# Side-chain swaps in a minibinder against a Pseudomonas NlpC/P60 protein

The target, an NlpC/P60 domain-containing protein from Pseudomonas: MKGIADYLSAPYRDGARGPLAFDCYGLVNAVRHEVFGLPLMPSLGGVGRSKLRENTKAYREISAGLEECPPEPGAIASALIGEFLDHVGVVVYLDGQLKVLDTNPGGPRIRTVRDFESRYQRVVYYR

The starting binder, 65 residues long: DELVRLLRELITKGERFVDVMEIAVAEYEEDPGDTEYMREIVNSAEDFFASHGREEEEFFRKANA

Predicted structure:
Amino acid sequence: MKGIADYLSAPYRDGARGPLAFDCYGLVNAVRHEVFGLPLMPSLGGVGRSKLRENTKAYREISAGLEECPPEPGAIASALIGEFLDHVGVVVYLDGQLKVLDTNPGGPRIRTVRDFESRYQRVVYYR
Amino acid sequence: DELVRLLRELITKGERFVDVMEIAVAEYEEDPGDTEYMREIVNSAEDFFASHGREEEEFFRKANA
Repeated sequence: MKGIADYLSAPYRDGARGPLAFDCYGLVNAVRHEVFGLPLMPSLGGVGRSKLRENTKAYREISAGLEECPPEPGAIASALIGEFLDHVGVVVYLDGQLKVLDTNPGGPRIRTVRDFESRYQRVVYYR
Repeated sequence: DELVRLLRELITKGERFVDVMEIAVAEYEEDPGDTEYMREIVNSAEDFFASHGREEEEFFRKANA
């Protein structure tokens, strides 16, 4: 079973879906499936961050099949700028706290839910 | 140190807005005349300025206390 630490060592690569590198969506999808046993979501054909319109439409379609929830382990943390998807992360339980695991061009990070929410305009969670 | 932290949060959210809007505008420029997409961009900017404006007011309120 993969632990959270394994994901913290993978570099960021736009459009990447693992196992050697991830973008933000790829990391969330992999962690949800490999750590939480959830169904794998569509790969989206390697669509990267520079395809904002396409990523936002995919987000809307995927989230329509999910349930909005409070932050809980396994949930998708979706960061929005108005109608656009800015970023995604996955909620994990670590060191007695709820945290968000995500990745950006500087590499993967893990922050408390409060710290994650302070960096983005609006965050919505889905199970 | 509280005021510095709040200011950094304001700056960080502004940077996310600029990054996202630059990509959105570039995509609009690839298919100009997509008025629906331009409306999405405008609506998103309006939402950001409203939200960010409330946070700016709170920052100044604390700075003047």

The site centers on the target's Ile81 to Asp86 stretch, which presents Glu83 and the ring of Phe84. Target Leu52, Arg53 and Arg60 lie to one side, and Ser118 to Gln121 to the other. The binder lays two helices across this surface.

All structures and binding effects here come from prediction, not from experiment. Each mutant is built on the incumbent, the best design so far, and compared with it.

## K13I

The binder's Lys13, in helix 1, lies against target Ser118, Arg119 and Tyr120. With isoleucine there, the modelled interface deteriorates sharply, and the starting design stays. The mutant has no reliable placement, so its contacts are unknown. A short, branched side chain may be unable to follow this polar surface as lysine does.

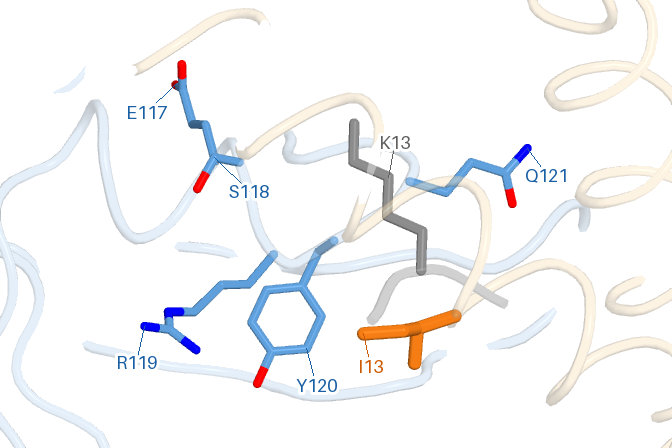
K13I laid onto the earlier design's pose near target Ser118, Arg119 and Tyr120, with the old side chain gray, the new one orange and target residues blue. Each close-up shows one of several predicted models, with close polar atoms joined by dashes; the text goes by what most predictions agree on, which may be fewer bonds.

## I23T and F48L

Binder Ile23 rests against target Ser50 and Leu52, while binder Phe48, in helix 2, meets target Gln121. The double swap is strongly disfavored by the calculation and is dropped. No trustworthy pose emerges. Both swaps shrink a hydrophobic side chain, which could loosen the fit, but neither can be blamed individually.

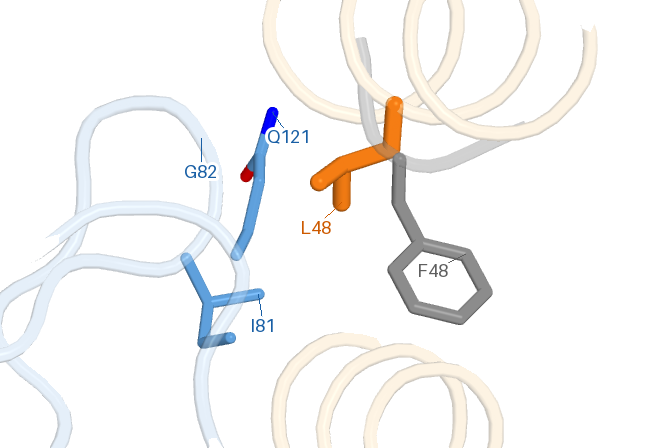
F48L beside target Ile81, Gly82 and Gln121.

## E40M

Glu40, in the binder's second helix, forms a salt bridge with target Arg60 but also presses against the like-charged target Glu83. Methionine comes out ahead in the prediction, and this mutant becomes the incumbent.

Met40 contacts target Glu83 and Phe84, and binder Glu27 gains a backbone hydrogen bond to target Arg53. Removing the repulsion and adding a flexible, nonpolar chain beside the ring probably outweighs the lost salt bridge.

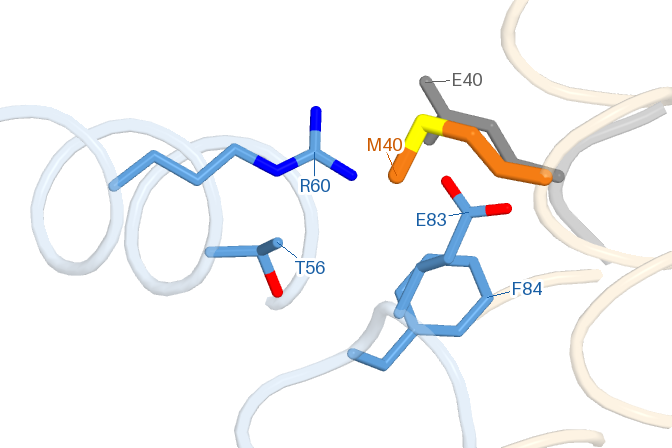
E40M among target Thr56, Arg60, Glu83 and Phe84.

## D47S

Further along helix 2, binder Asp47 touches target Gly82 and hydrogen-bonds to target Gln121. Serine is predicted to be harmless but no better, so it is not adopted. Ser47 gives up Gly82, keeps a hydrogen bond to Gln121 and adds another through the backbone, apparently an even trade.

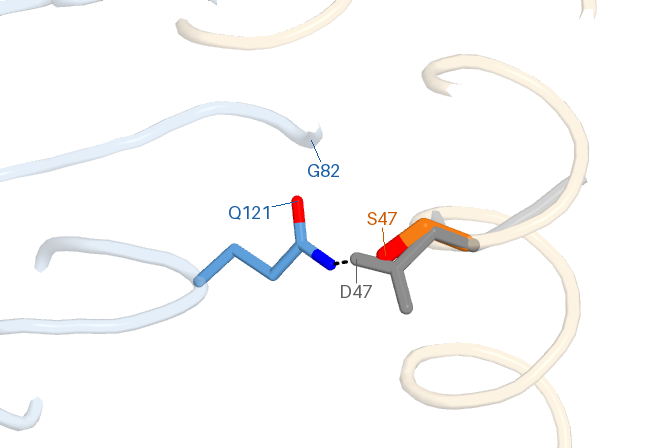
D47S next to target Gly82 and Gln121.

## E9D

Binder Glu9 sits against target Ser118, early in helix 1. Shortening it to aspartate leaves the modelled interface about as good as before, and the incumbent stands. Asp9 only grazes Ser118, which suggests that this peripheral contact contributes little.

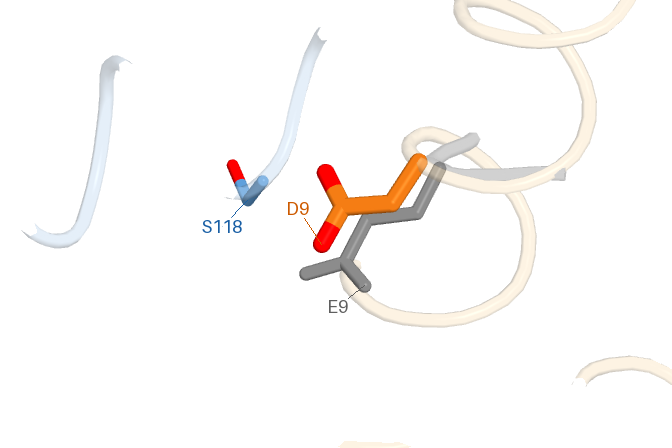
E9D near target Ser118.

## S51N

The binder's Ser51, in helix 2, just brushes target Gln121. Asparagine is predicted to destabilize the complex and is set aside. Asn51 makes the same faint contact, while binder Asp47 loses touch with target Gly82. The larger amide may nudge this part of the helix, though the contacts offer no firm explanation.

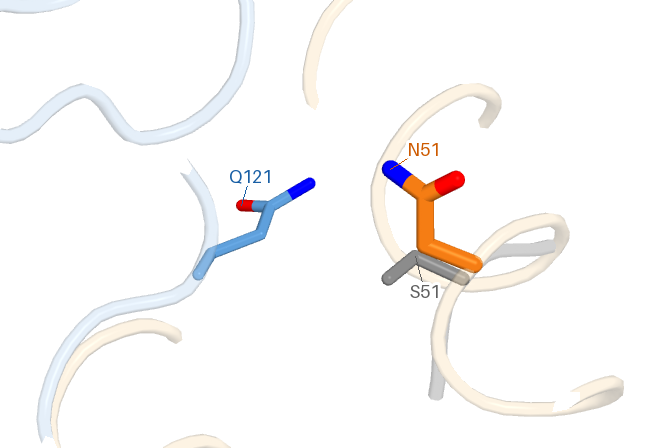
S51N near target Gln121.

## K13L

In the incumbent, binder Lys13 lies along target Ser118 and Tyr120. The leucine mutant falls far behind in the prediction, so lysine stays. As with isoleucine, the model cannot place the binder with confidence. Leucine suits helices well, so the shared problem is more likely the loss of lysine's reach or charged tip.

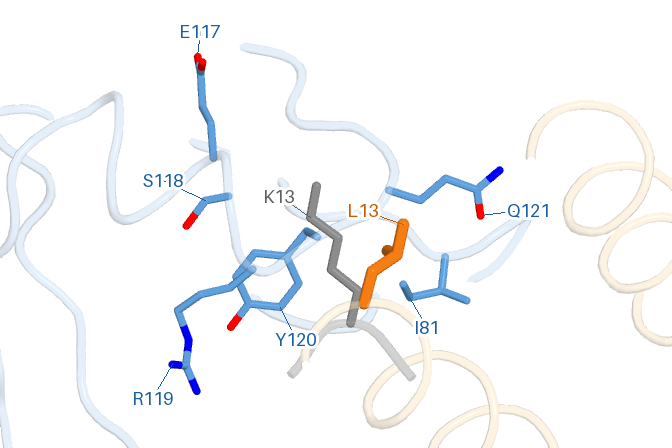
K13L beside target Ser118, Arg119 and Tyr120.

## D47S and E56M

Binder Asp47, which contacts target Gly82 and Gln121, is swapped together with Glu56, a helix 2 residue with no lasting target contact. The modelled interface improves, and both swaps pass into the new incumbent.

Ser47 again hydrogen-bonds to Gln121 through side chain and backbone, while Met56 stays clear of the target. Since D47S alone made no difference on the same background, the gain seems to need E56M, by itself or in combination. An effect on the binder's own helix or charge is possible, but the contacts do not show the cause.

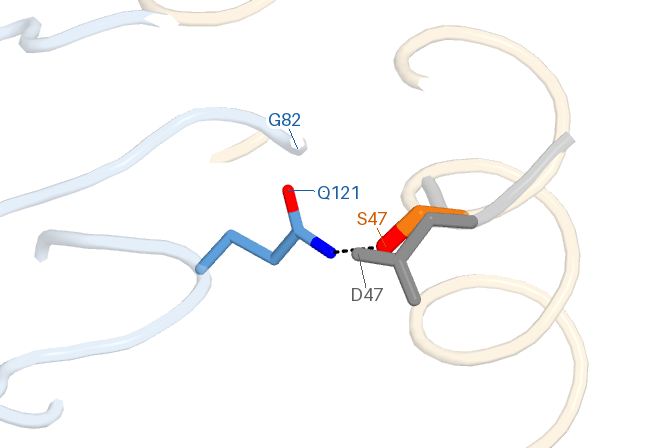
D47S, from the double mutant, with target Gly82 and Gln121.

## D1N

Asp1, at the binder's N-terminus, has no persistent contact with the target. The calculation favors asparagine, and the swap is carried forward. Asn1 does not engage the target either. It removes a negative charge from an acidic binder, but nothing at the interface accounts for the gain.

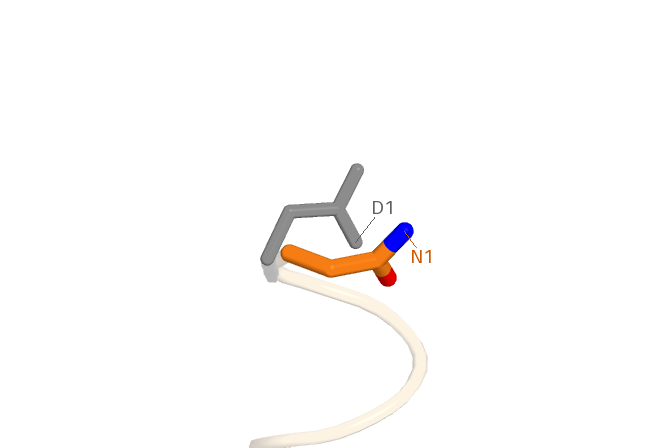
D1N, with no target residue close enough to be drawn.

## E9K

This swap reverses the charge of binder Glu9, the neighbor of target Ser118. The prediction is essentially unchanged, and glutamate remains. Lys9 keeps the Ser118 contact, although binder Met40 slips off target Arg60, which it touches in the incumbent. Taken with E9D, this suggests that position 9 is fairly indifferent to length and charge.

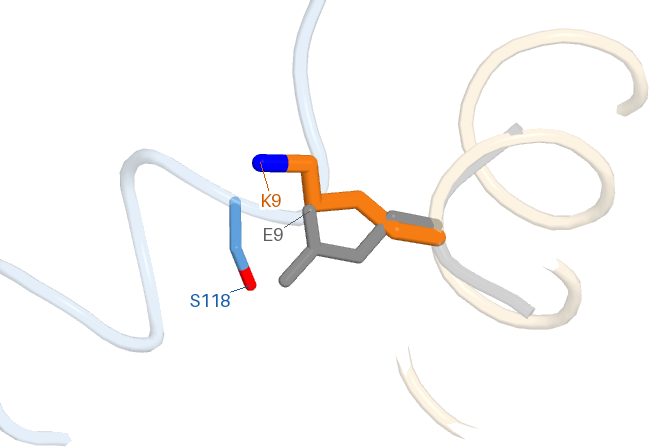
E9K against target Ser118.

## N43S

Binder Asn43, in helix 2, hydrogen-bonds to target Glu83. Serine comes out level in the prediction and is not kept. Its hydroxyl preserves the bond, so either small donor seems adequate. Binder Tyr37 also gains a hydrogen bond to the backbone of target Arg53, and binder Arg39 a salt bridge with Glu83, without any net predicted benefit.

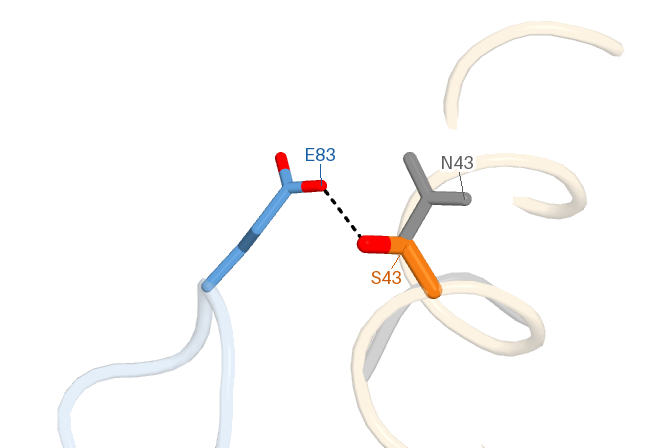
N43S beside target Glu83.

## M40S

The binder's Met40 spans target Arg60, Glu83 and Phe84. Cutting it back to serine is predicted to be very harmful, and methionine is retained.

Ser40 only hydrogen-bonds to Glu83. Binder Lys13 and Glu27 lose their packing against target Arg119 and Arg53, respectively, and binder Ser47 loses its backbone bond to target Gln121. A new salt bridge from binder Asp31 to Arg53 does not compensate. Position 40 appears to need both length and nonpolar surface: glutamate has the reach but brings a charge, and serine offers neither.

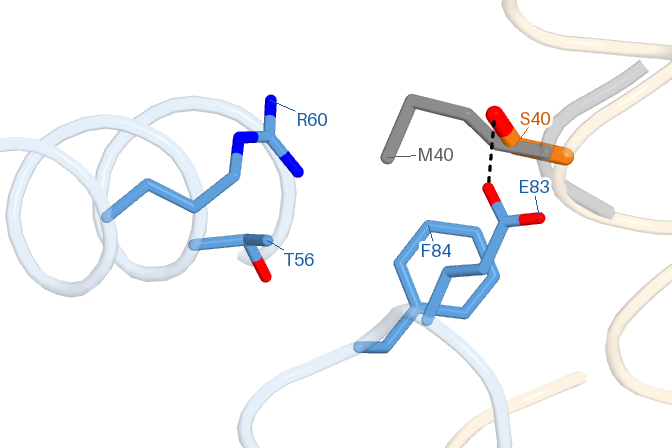
M40S among target Thr56, Arg60, Glu83 and Phe84.

## F17M

Binder Phe17, in helix 1, makes only glancing contact with target Ile81. Methionine is disfavored by the calculation, leaving the incumbent in place. Met17 touches Ile81 just as lightly, so the contacts do not explain the loss. The ring may help hold the binder's own helices together.

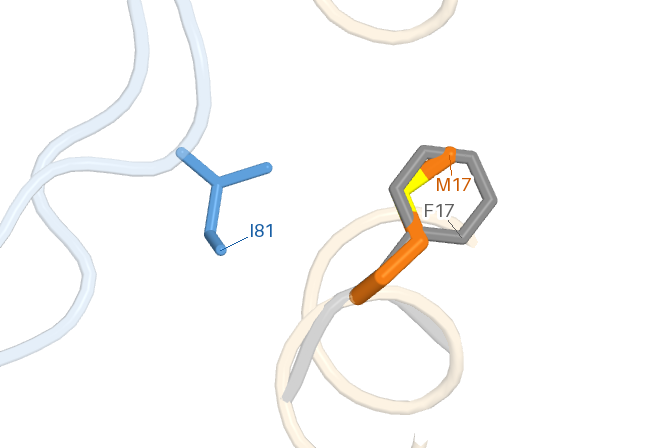
F17M near target Ile81.

## T12R

In helix 1, binder Thr12 leans on target Arg119. Arginine is predicted to be neutral, and threonine stays. Arg12 maintains the contact while bringing its positive charge near that of Arg119. Perhaps the flexible chains let solvent soften the repulsion.

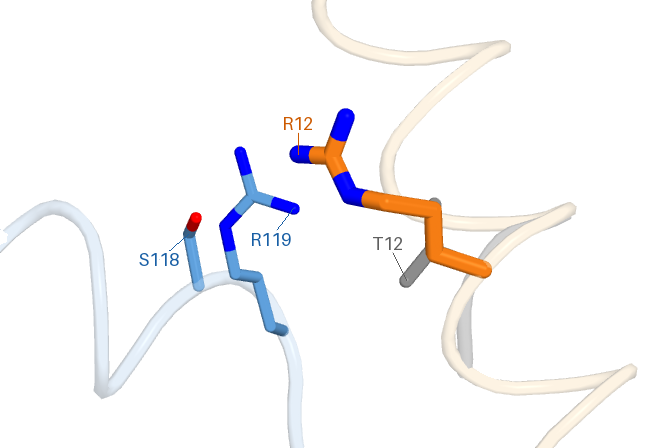
T12R beside target Ser118 and Arg119.

## G14F and V20I

Binder Gly14 has no regular target contact, whereas binder Val20 nestles among target Leu52, Ile81, Phe84 and Asp86. Together these helix 1 swaps are predicted to destabilize the complex severely, and both are discarded.

Phe14 makes no consistent contact, Ile20 keeps valine's partners, and binder Asp31 gains a salt bridge with target Arg53. The new ring could crowd the binder's fold, or the extra methyl could overfill a snug site; this mutant cannot separate the two.

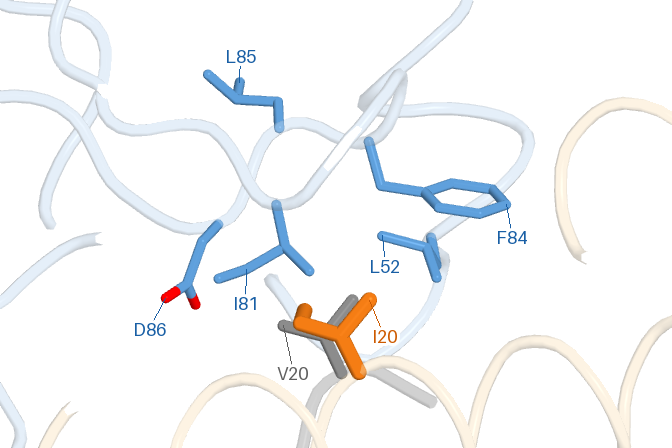
V20I among target Leu52, Ile81, Phe84 and Asp86.

## E27Y

Binder Glu27, late in helix 1, lies against target Leu52 and Arg53 and hydrogen-bonds to the backbone of both. Its own backbone also bonds to Arg53. The modelled interface deteriorates with tyrosine, so glutamate is kept.

Tyr27 touches Arg53 and hydrogen-bonds to target Glu54, but the backbone bonds vanish, and binder Arg16 no longer packs against target Asp86. A carboxylate can accept bonds from adjacent backbone amides, an arrangement a phenol probably cannot reproduce.

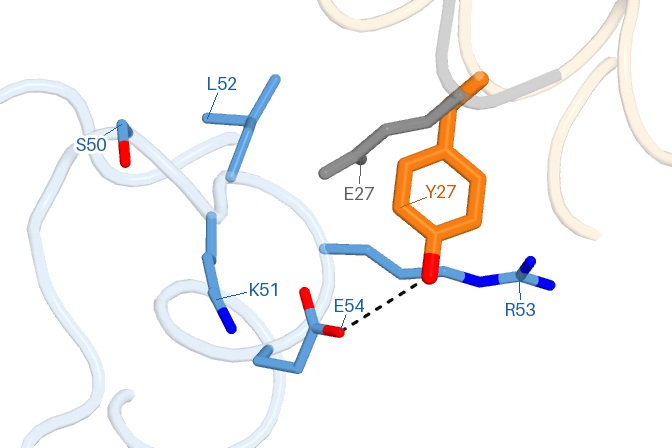
E27Y beside target Leu52, Arg53 and Glu54.

## R16K

The binder's Arg16, in helix 1, forms a salt bridge with target Asp86 and contacts target Tyr120, despite the nearby positive charge of target Arg49. Lysine comes out behind in the prediction and is not adopted.

Lys16 rests against target Arg119 and Tyr120 and leaves Asp86 unpaired. Binder Val20 loses target Leu52, while binder Phe17 settles against target Ile81 and binder Asp31 pairs with target Arg53. Charge alone seems insufficient here; the longer, forked arginine is likely what reaches Asp86.

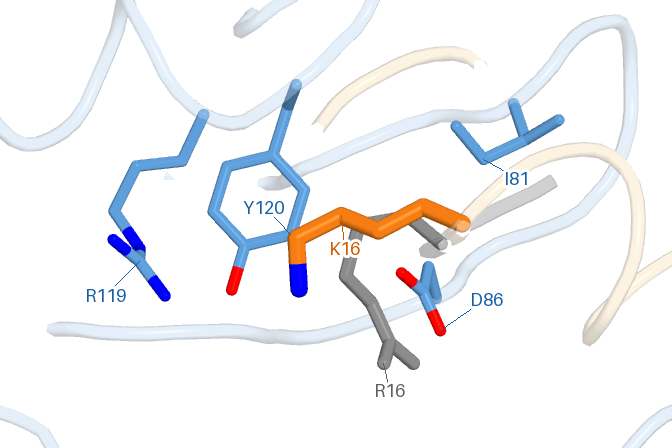
R16K among target Ile81, Asp86, Arg119 and Tyr120.

## The final design

The best design carries D1N, E40M, D47S and E56M: NELVRLLRELITKGERFVDVMEIAVAEYEEDPGDTEYMRMIVNSAESFFASHGREMEEFFRKANA

It comes out far ahead of the start in the prediction, with a confidently modelled interface.

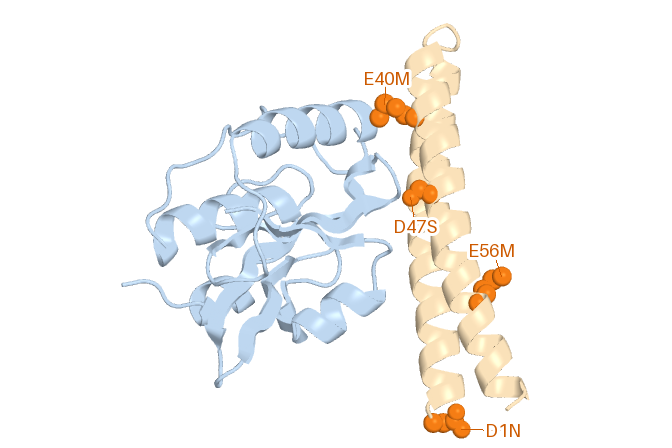
The whole final complex, with the target pale blue, the binder pale orange and the side chains that differ from the start as orange spheres.

## What this target wants

The predictions favor a largely nonpolar cradle for target Phe84, formed by binder Val20, Met21, Ala24, Tyr37, Met40, Ile41 and Ser44. Of these, only position 40 is tested alone, and it does best with long, uncharged methionine.

Around that center, the calculation prefers binder Lys13 along target Ser118 to Tyr120, Arg16 paired with target Asp86, and Glu27 bonded to the backbone of target Leu52 and Arg53. Small polar side chains suit binder position 43, facing target Glu83, and positions 47 and 51, facing target Gln121, which Ser51 hydrogen-bonds in the final model. Binder positions 9 and 12 tolerate the swaps tried, and Asn1 and Met56 accompany predicted gains without touching the target.

The predictions argue against branched hydrophobic residues at binder position 13, lysine at 16, methionine at 17, tyrosine at 27, serine or glutamate at 40, and asparagine at 51. They also disfavor I23T with F48L, and G14F with V20I, though only as pairs.